# Reshaping a nanobody against a NifU-like domain

The target was a NifU C-terminal domain-containing protein from unclassified Enterobacteriaceae, part of a family associated with iron-sulfur cluster assembly. The binder was a 121-residue nanobody.

Target sequence: MNKKIEQNNNIQKLETQIRSYIINIINPILLKHGGSLQLKTVTIEKVALVKFVGGCQGCAMSQHTLNNWIVKELLNNFTELTNVQDITIHDINHFTYYK

Starting nanobody: QVQLVESGGGLVQAGGSLRLSCTASGYSIRILSAAWYRQAPGKERELVAAIFSGGRTIYADSVKGRFTISRDNTKNTVSLQMDSLKPEDTAVYYCNALIRDLRTGEAEVFWGQGTQVTVSS

Folding the sequences together gives this model.
Amino acid sequence: MNKKIEQNNNIQKLETQIRSYIINIINPILLKHGGSLQLKTVTIEKVALVKFVGGCQGCAMSQHTLNNWIVKELLNNFTELTNVQDITIHDINHFTYYK
Amino acid sequence: QVQLVESGGGLVQAGGSLRLSCTASGYSIRILSAAWYRQAPGKERELVAAIFSGGRTIYADSVKGRFTISRDNTKNTVSLQMDSLKPEDTAVYYCNALIRDLRTGEAEVFWGQGTQVTVSS
């Protein structure tokens, strides 16, 4: 019981700190270019699930390159994370088959 | 307890220069990422410049080419060199930083209290 409470508190604390970083440092930059980053959750395996909303207009790099850079920045700053997973790819169960 | 303290603000003539400093007080800490914001009376707070953990920098269009953000982790300091100052740059400037506690490995965002920059014509 005590160990589960500490693990949940640690994950909630990590989630709060990542969300604060996104709100205060990442998103003011992205918002200038029409985008934002959302932290959906940090899993018990310490994977941060993130969603990129909108795009990066007027940026010097492609949207893909920018998103990859942000993912690496999160991993470098929050070393407890095992991974960052971009869940921007949406509802896949409505695939339109073509050919 | 970690605190961010800004210094270097003041009154300067248009065309002049100022260097703002933001120093993180505390033991066994490291600045990971930082930004400078400014807020003029009656206006929204706006991003001026940011520096990321890998050293990449970003600037607002209005200050690009005139302002330079830098970080010195041996002094736990983030600086904003402001050259070619204009009256439009008059504002309270705020430091914001993501700071790691090296003992716990935890990182947290802190804000400074602000320093006034006034550019006279």

The site was mostly helical. One stretch of the target ran from K13 to K32 and included the hydrophobic Y21, I25 and I29. Another ran from W69 to N77, then into a loop carrying F78, T79 and E80. Numbering is sequential along each chain and follows no antibody scheme.

All structures and binding outcomes here were computed, not measured. Each round made swaps in the template, the best nanobody so far, and was compared with it.

## Round 1: A107→I

The nanobody's A107, in CDR3, rested against the target's F78 and made a backbone hydrogen bond to Q17. With isoleucine there, computed binding went down sharply. No reliable bound arrangement emerged, perhaps because a bulky, branched side chain did not fit beside F78.

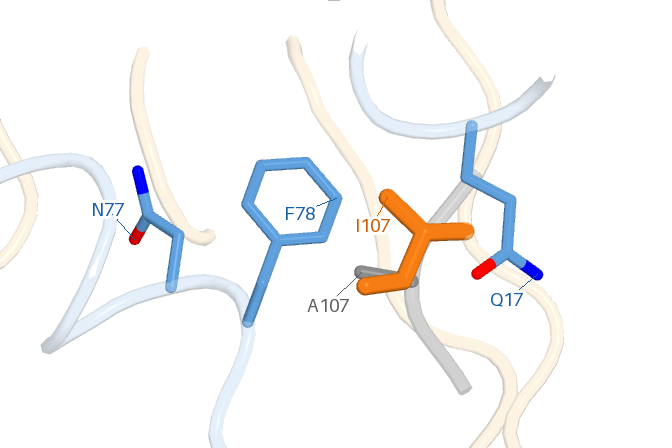
A107→I near Q17, N77 and F78, with the old side chain gray, the new one orange and target residues blue. The close-ups each come from a single predicted structure, whose polar contacts are dashed; a bond that most other predictions lack is treated as absent in the text.

## Round 2: L32→I + S33→F

In CDR1, L32 lay against the target's N77, while S33 touched Y21 and hydrogen-bonded to it. The pair underperformed badly in silico and could not be placed with confidence. Phenylalanine adds bulk and lacks serine's hydroxyl, but either swap could have contributed.

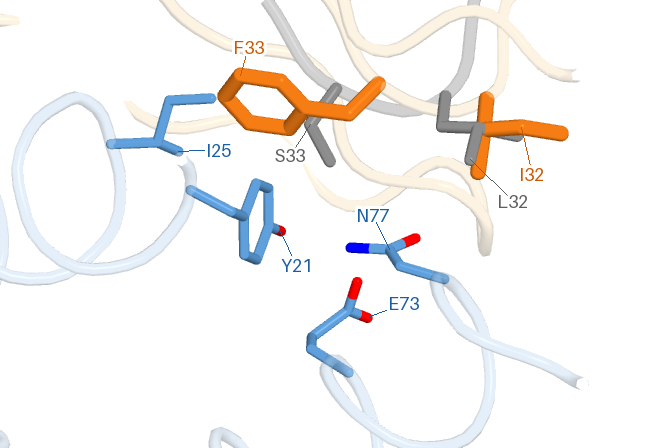
L32→I + S33→F beside the target's Y21, I25, E73 and N77.

## Round 3: Y59→H + G105→R

Y59 in CDR2 only grazed the target's K32, as G105 in CDR3 did T79. The prediction came out about level, and the template stayed. The new residues made equally faint contact, suggesting that these side chains mattered little.

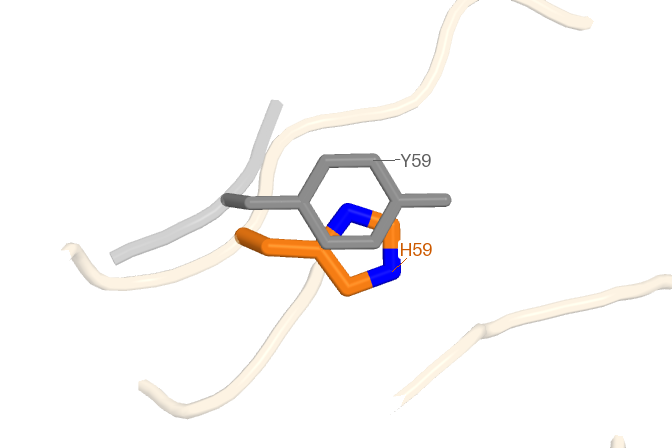
Y59→H, with no target residue close enough to be drawn.

## Round 4: S33→H + R56→N

S33 hydrogen-bonded to the target's Y21, and R56 in CDR2 leaned on W69. This variant came out far behind in the prediction, with no dependable placement. Histidine may have crowded Y21, or asparagine may have been too short to cover W69.

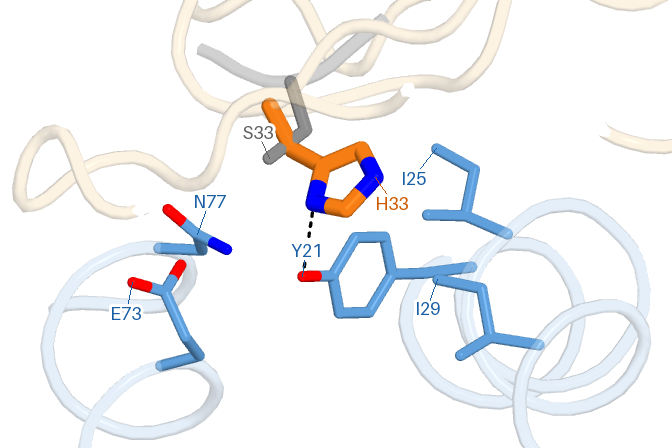
S33→H among the target's Y21, I25, I29, E73 and N77.

## Round 5: F52→W + A107→V

F52 in CDR2 nestled among the target's I25, I29, W69 and E73, while A107 met F78 and Q17. Computed binding went down steeply, and the complex was left uncertain. Tryptophan may have overfilled its pocket, though valine also repeated the branching tried in round 1.

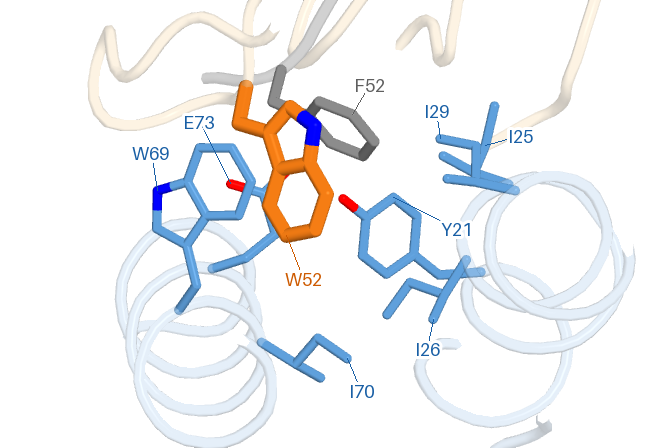
F52→W surrounded by target residues including I25, I29, W69 and E73.

## Round 6: I58→D

I58 in CDR2 sat against the target's I29. The aspartate variant outperformed the template in silico and replaced it. D58 kept the I29 contact and added a salt bridge to K32. The gain probably came from putting a negative charge within reach of that lysine.

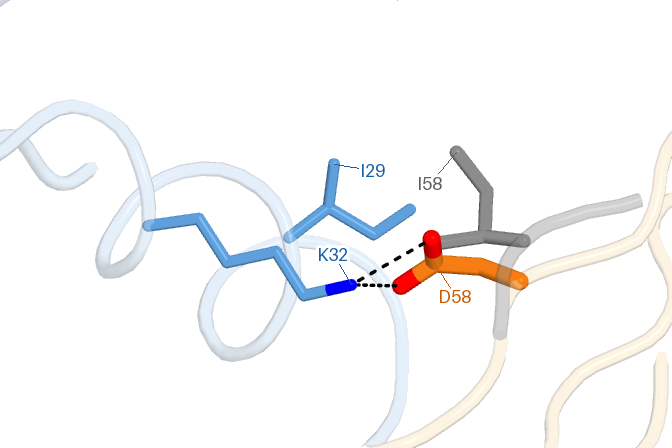
I58→D next to the target's I29 and K32.

## Round 7: L32→I + F52→V

L32 touched the target's N77, and F52 bridged from I25 and I29 to W69 and E73. The pair came out behind in the prediction. I32 still met N77, but V52 reached only W69 and E73. Losing hydrophobic contact with I25 and I29 was a plausible cause, although neither swap was tested alone.

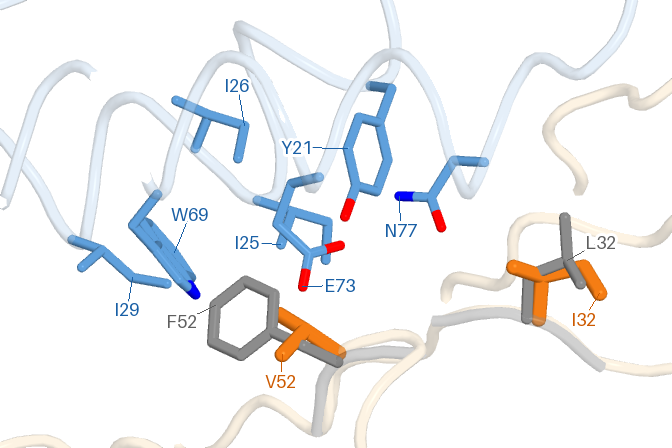
L32→I + F52→V with target residues including I25, I29, W69, E73 and N77.

## Round 8: L32→N

This swap put a polar amide where L32 rested on the target's N77. Computed binding went down. N32 merely brushed N76 and N77, and hydrogen bonds vanished elsewhere: from the nanobody's S53 to N77, and from its R100 to the backbone of N76 and N77. Leucine seemed to steady that polar network.

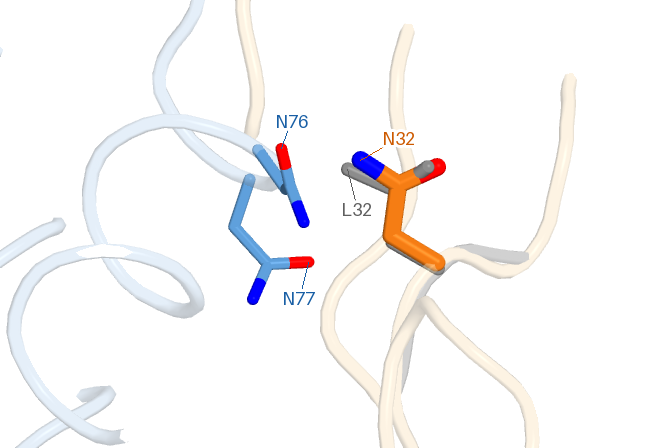
L32→N beside the target's N76 and N77.

## Round 9: S33→Y + V109→H

In the current template, S33 hydrogen-bonded to the target's Y21 and E73. V109 in CDR3 lay on S20 and Y21, its backbone bonding to Q17. The variant underperformed by a wide margin in silico and had no trustworthy binding geometry. Another ring at position 33 suggested crowding, but histidine could also have disturbed the Y21 contact.

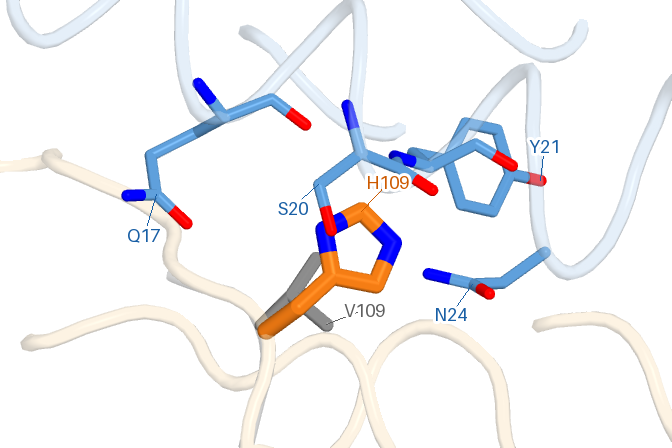
V109→H, laid onto the earlier design's pose, near the target's Q17, S20, Y21 and N24.

## Round 10: R56→I + L98→F

R56 covered the target's W69, and L98 in CDR3 sat among Y21, N77 and F78. The prediction put this pair far behind, without settling on a convincing complex. A rigid ring may have been too big for leucine's space, and isoleucine could not offer arginine's long, charged side chain to W69.

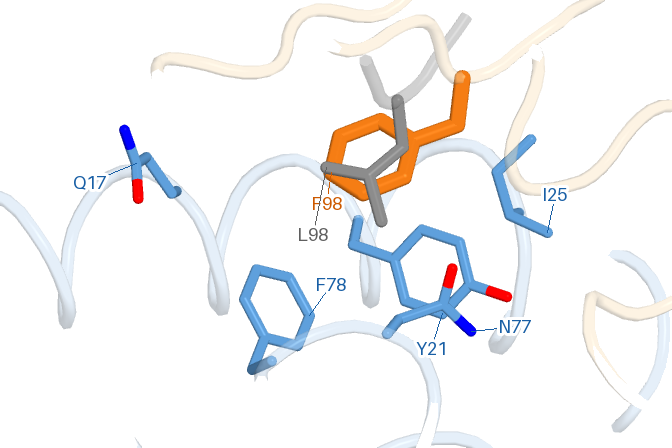
L98→F among the target's Q17, Y21, I25, N77 and F78.

## Round 11: A107→S

A107 still rested on the target's F78. With serine, computed binding held roughly steady, and alanine was kept. S107 preserved that contact and added a hydrogen bond to the N77 backbone. It was evidently small enough to fit, but the bond may only have repaid the cost of taking a hydroxyl out of water.

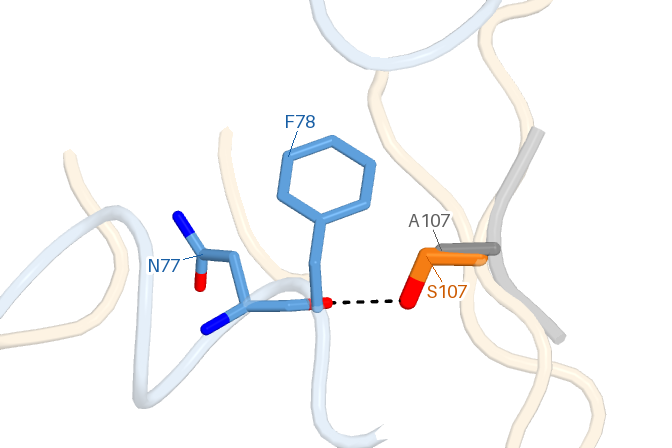
A107→S beside the target's N77 and F78.

## Round 12: L98→M

L98 contacted the target's Y21, N77 and F78. Methionine, similar in size but unbranched, underperformed heavily in silico. M98 kept Y21 and F78 but lost N77, and the nanobody's A107 came away from F78. Leucine's shape, beyond its hydrophobicity, probably held this cluster together.

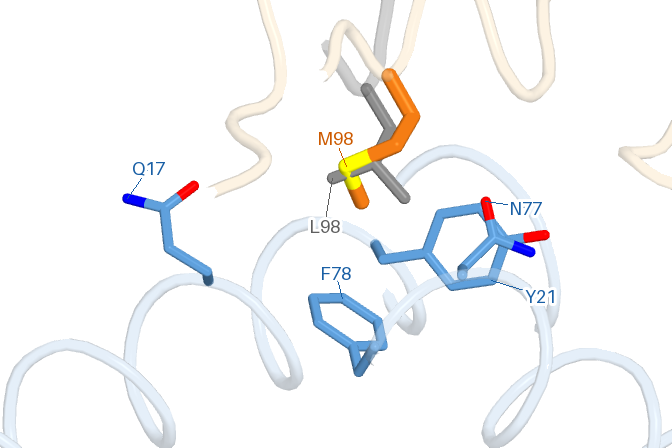
L98→M among the target's Q17, Y21, N77 and F78.

## Round 13: A107→Q

Here a long polar side chain replaced the methyl group facing the target's F78. It came out behind in the prediction, even though Q107 retained F78 and gained a hydrogen bond to E80. Those contacts did not explain the loss, but the results for alanine, serine and isoleucine also pointed to a preference for small residues.

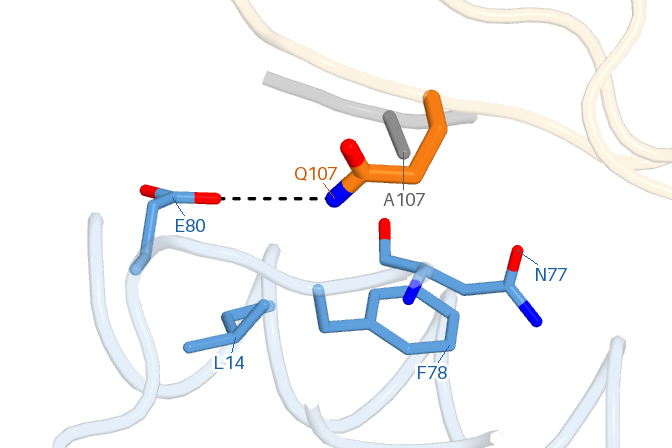
A107→Q near the target's L14, N77, F78 and E80.

## Round 14: L32→V + S53→A

L32 lay against the target's N77. S53 in CDR2 hydrogen-bonded to E73 and N77 through its side chain, and to E73 through its backbone. Computed binding went down a long way. V32 still touched N77, while A53 touched N76 and kept only the backbone bond. The nanobody's S33 also lost its bond to Y21. The missing hydroxyl was a likely factor, though valine may have shared the blame.

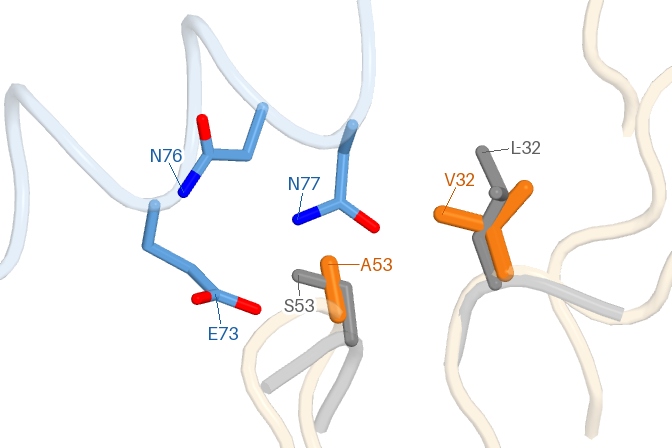
L32→V + S53→A facing the target's E73, N76 and N77.

## Round 15: F52→R + S53→P

F52 filled the target's pocket between I25, I29, W69 and E73, with S53 bonding to E73 and N77 next door. The variant fell far behind in the prediction, and its position on the target was unresolved. Arginine brought charge to a largely hydrophobic spot, and proline lacks both a hydroxyl and a backbone NH. Either could have been disruptive.

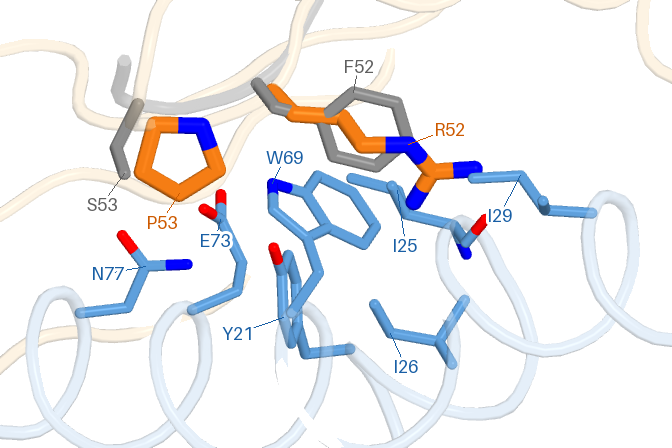
F52→R + S53→P, laid onto the earlier design's pose, near target residues including I25, I29, W69, E73 and N77.

## Round 16: A34→L + V109→L

A34 in CDR1 just skimmed the target's I25, while V109 lay on S20 and Y21 and made a backbone bond to Q17. Computed binding went up, and this became the template. L34 had no consistent target contact. L109 kept valine's contacts and extended to N24, while the nanobody's Y37 and W111 stopped packing there. The longer reach may have helped, but so might an indirect effect of L34.

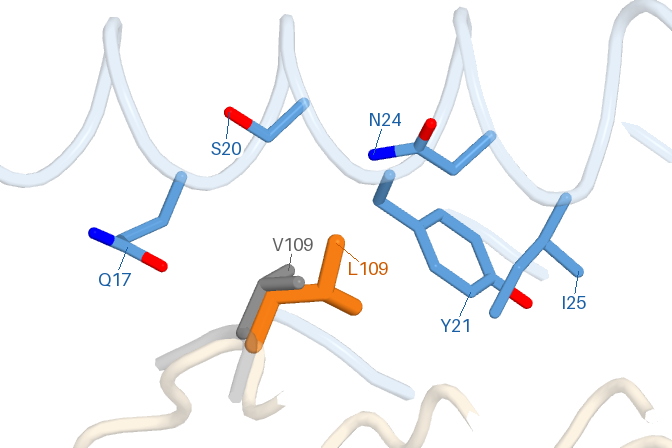
V109→L along the target's Q17, S20, Y21, N24 and I25.

## What the predictions favor

The best design carried A34→L + I58→D + V109→L. It came out far ahead of the starting nanobody in the prediction, with moderate confidence in its modelled interface.

Final nanobody: QVQLVESGGGLVQAGGSLRLSCTASGYSIRILSLAWYRQAPGKERELVAAIFSGGRTDYADSVKGRFTISRDNTKNTVSLQMDSLKPEDTAVYYCNALIRDLRTGEAELFWGQGTQVTVSS

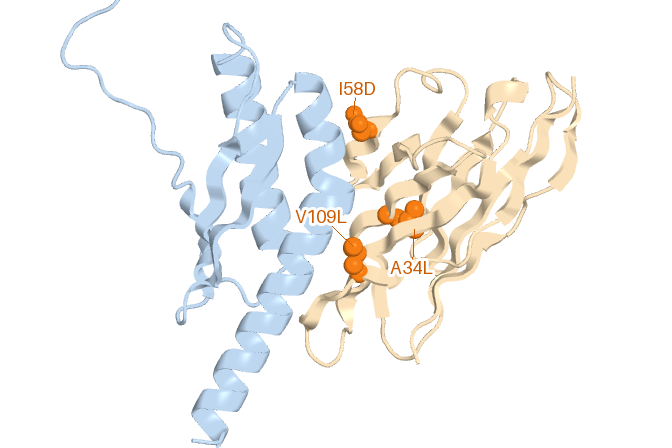
The final complex, with the target pale blue, the nanobody pale orange and side chains that differ from the start as orange spheres.

The predictions favored closely fitted hydrophobic side chains at the center of the site. The nanobody's L98 suited the target's Y21, N77 and F78, and L32 supported the contacts around N77. Phenylalanine at 52 spanned I25, I29 and W69. Leucine at 109 suited the helix near Y21 and N24, though it was only tested alongside L34.

Among polar contacts, the clearest preference was an acidic residue at 58, facing the target's K32. The best design also kept serines at 33 and 53, bonding to Y21, E73 and N77, along with R56 on W69, R100 at the N76 and N77 backbone, and E106 paired with K13. The evidence for the serines and R56 came only from paired swaps, and R100 and E106 were never varied.

The predictions argued against anything much larger than alanine or serine at 107, methionine at 98 and asparagine at 32. Less directly, they discouraged rings at 33 and resizing F52. An extra hydrogen bond was not enough to improve computed binding: this target appeared to reward a good fit at the center and a complementary charge at the rim.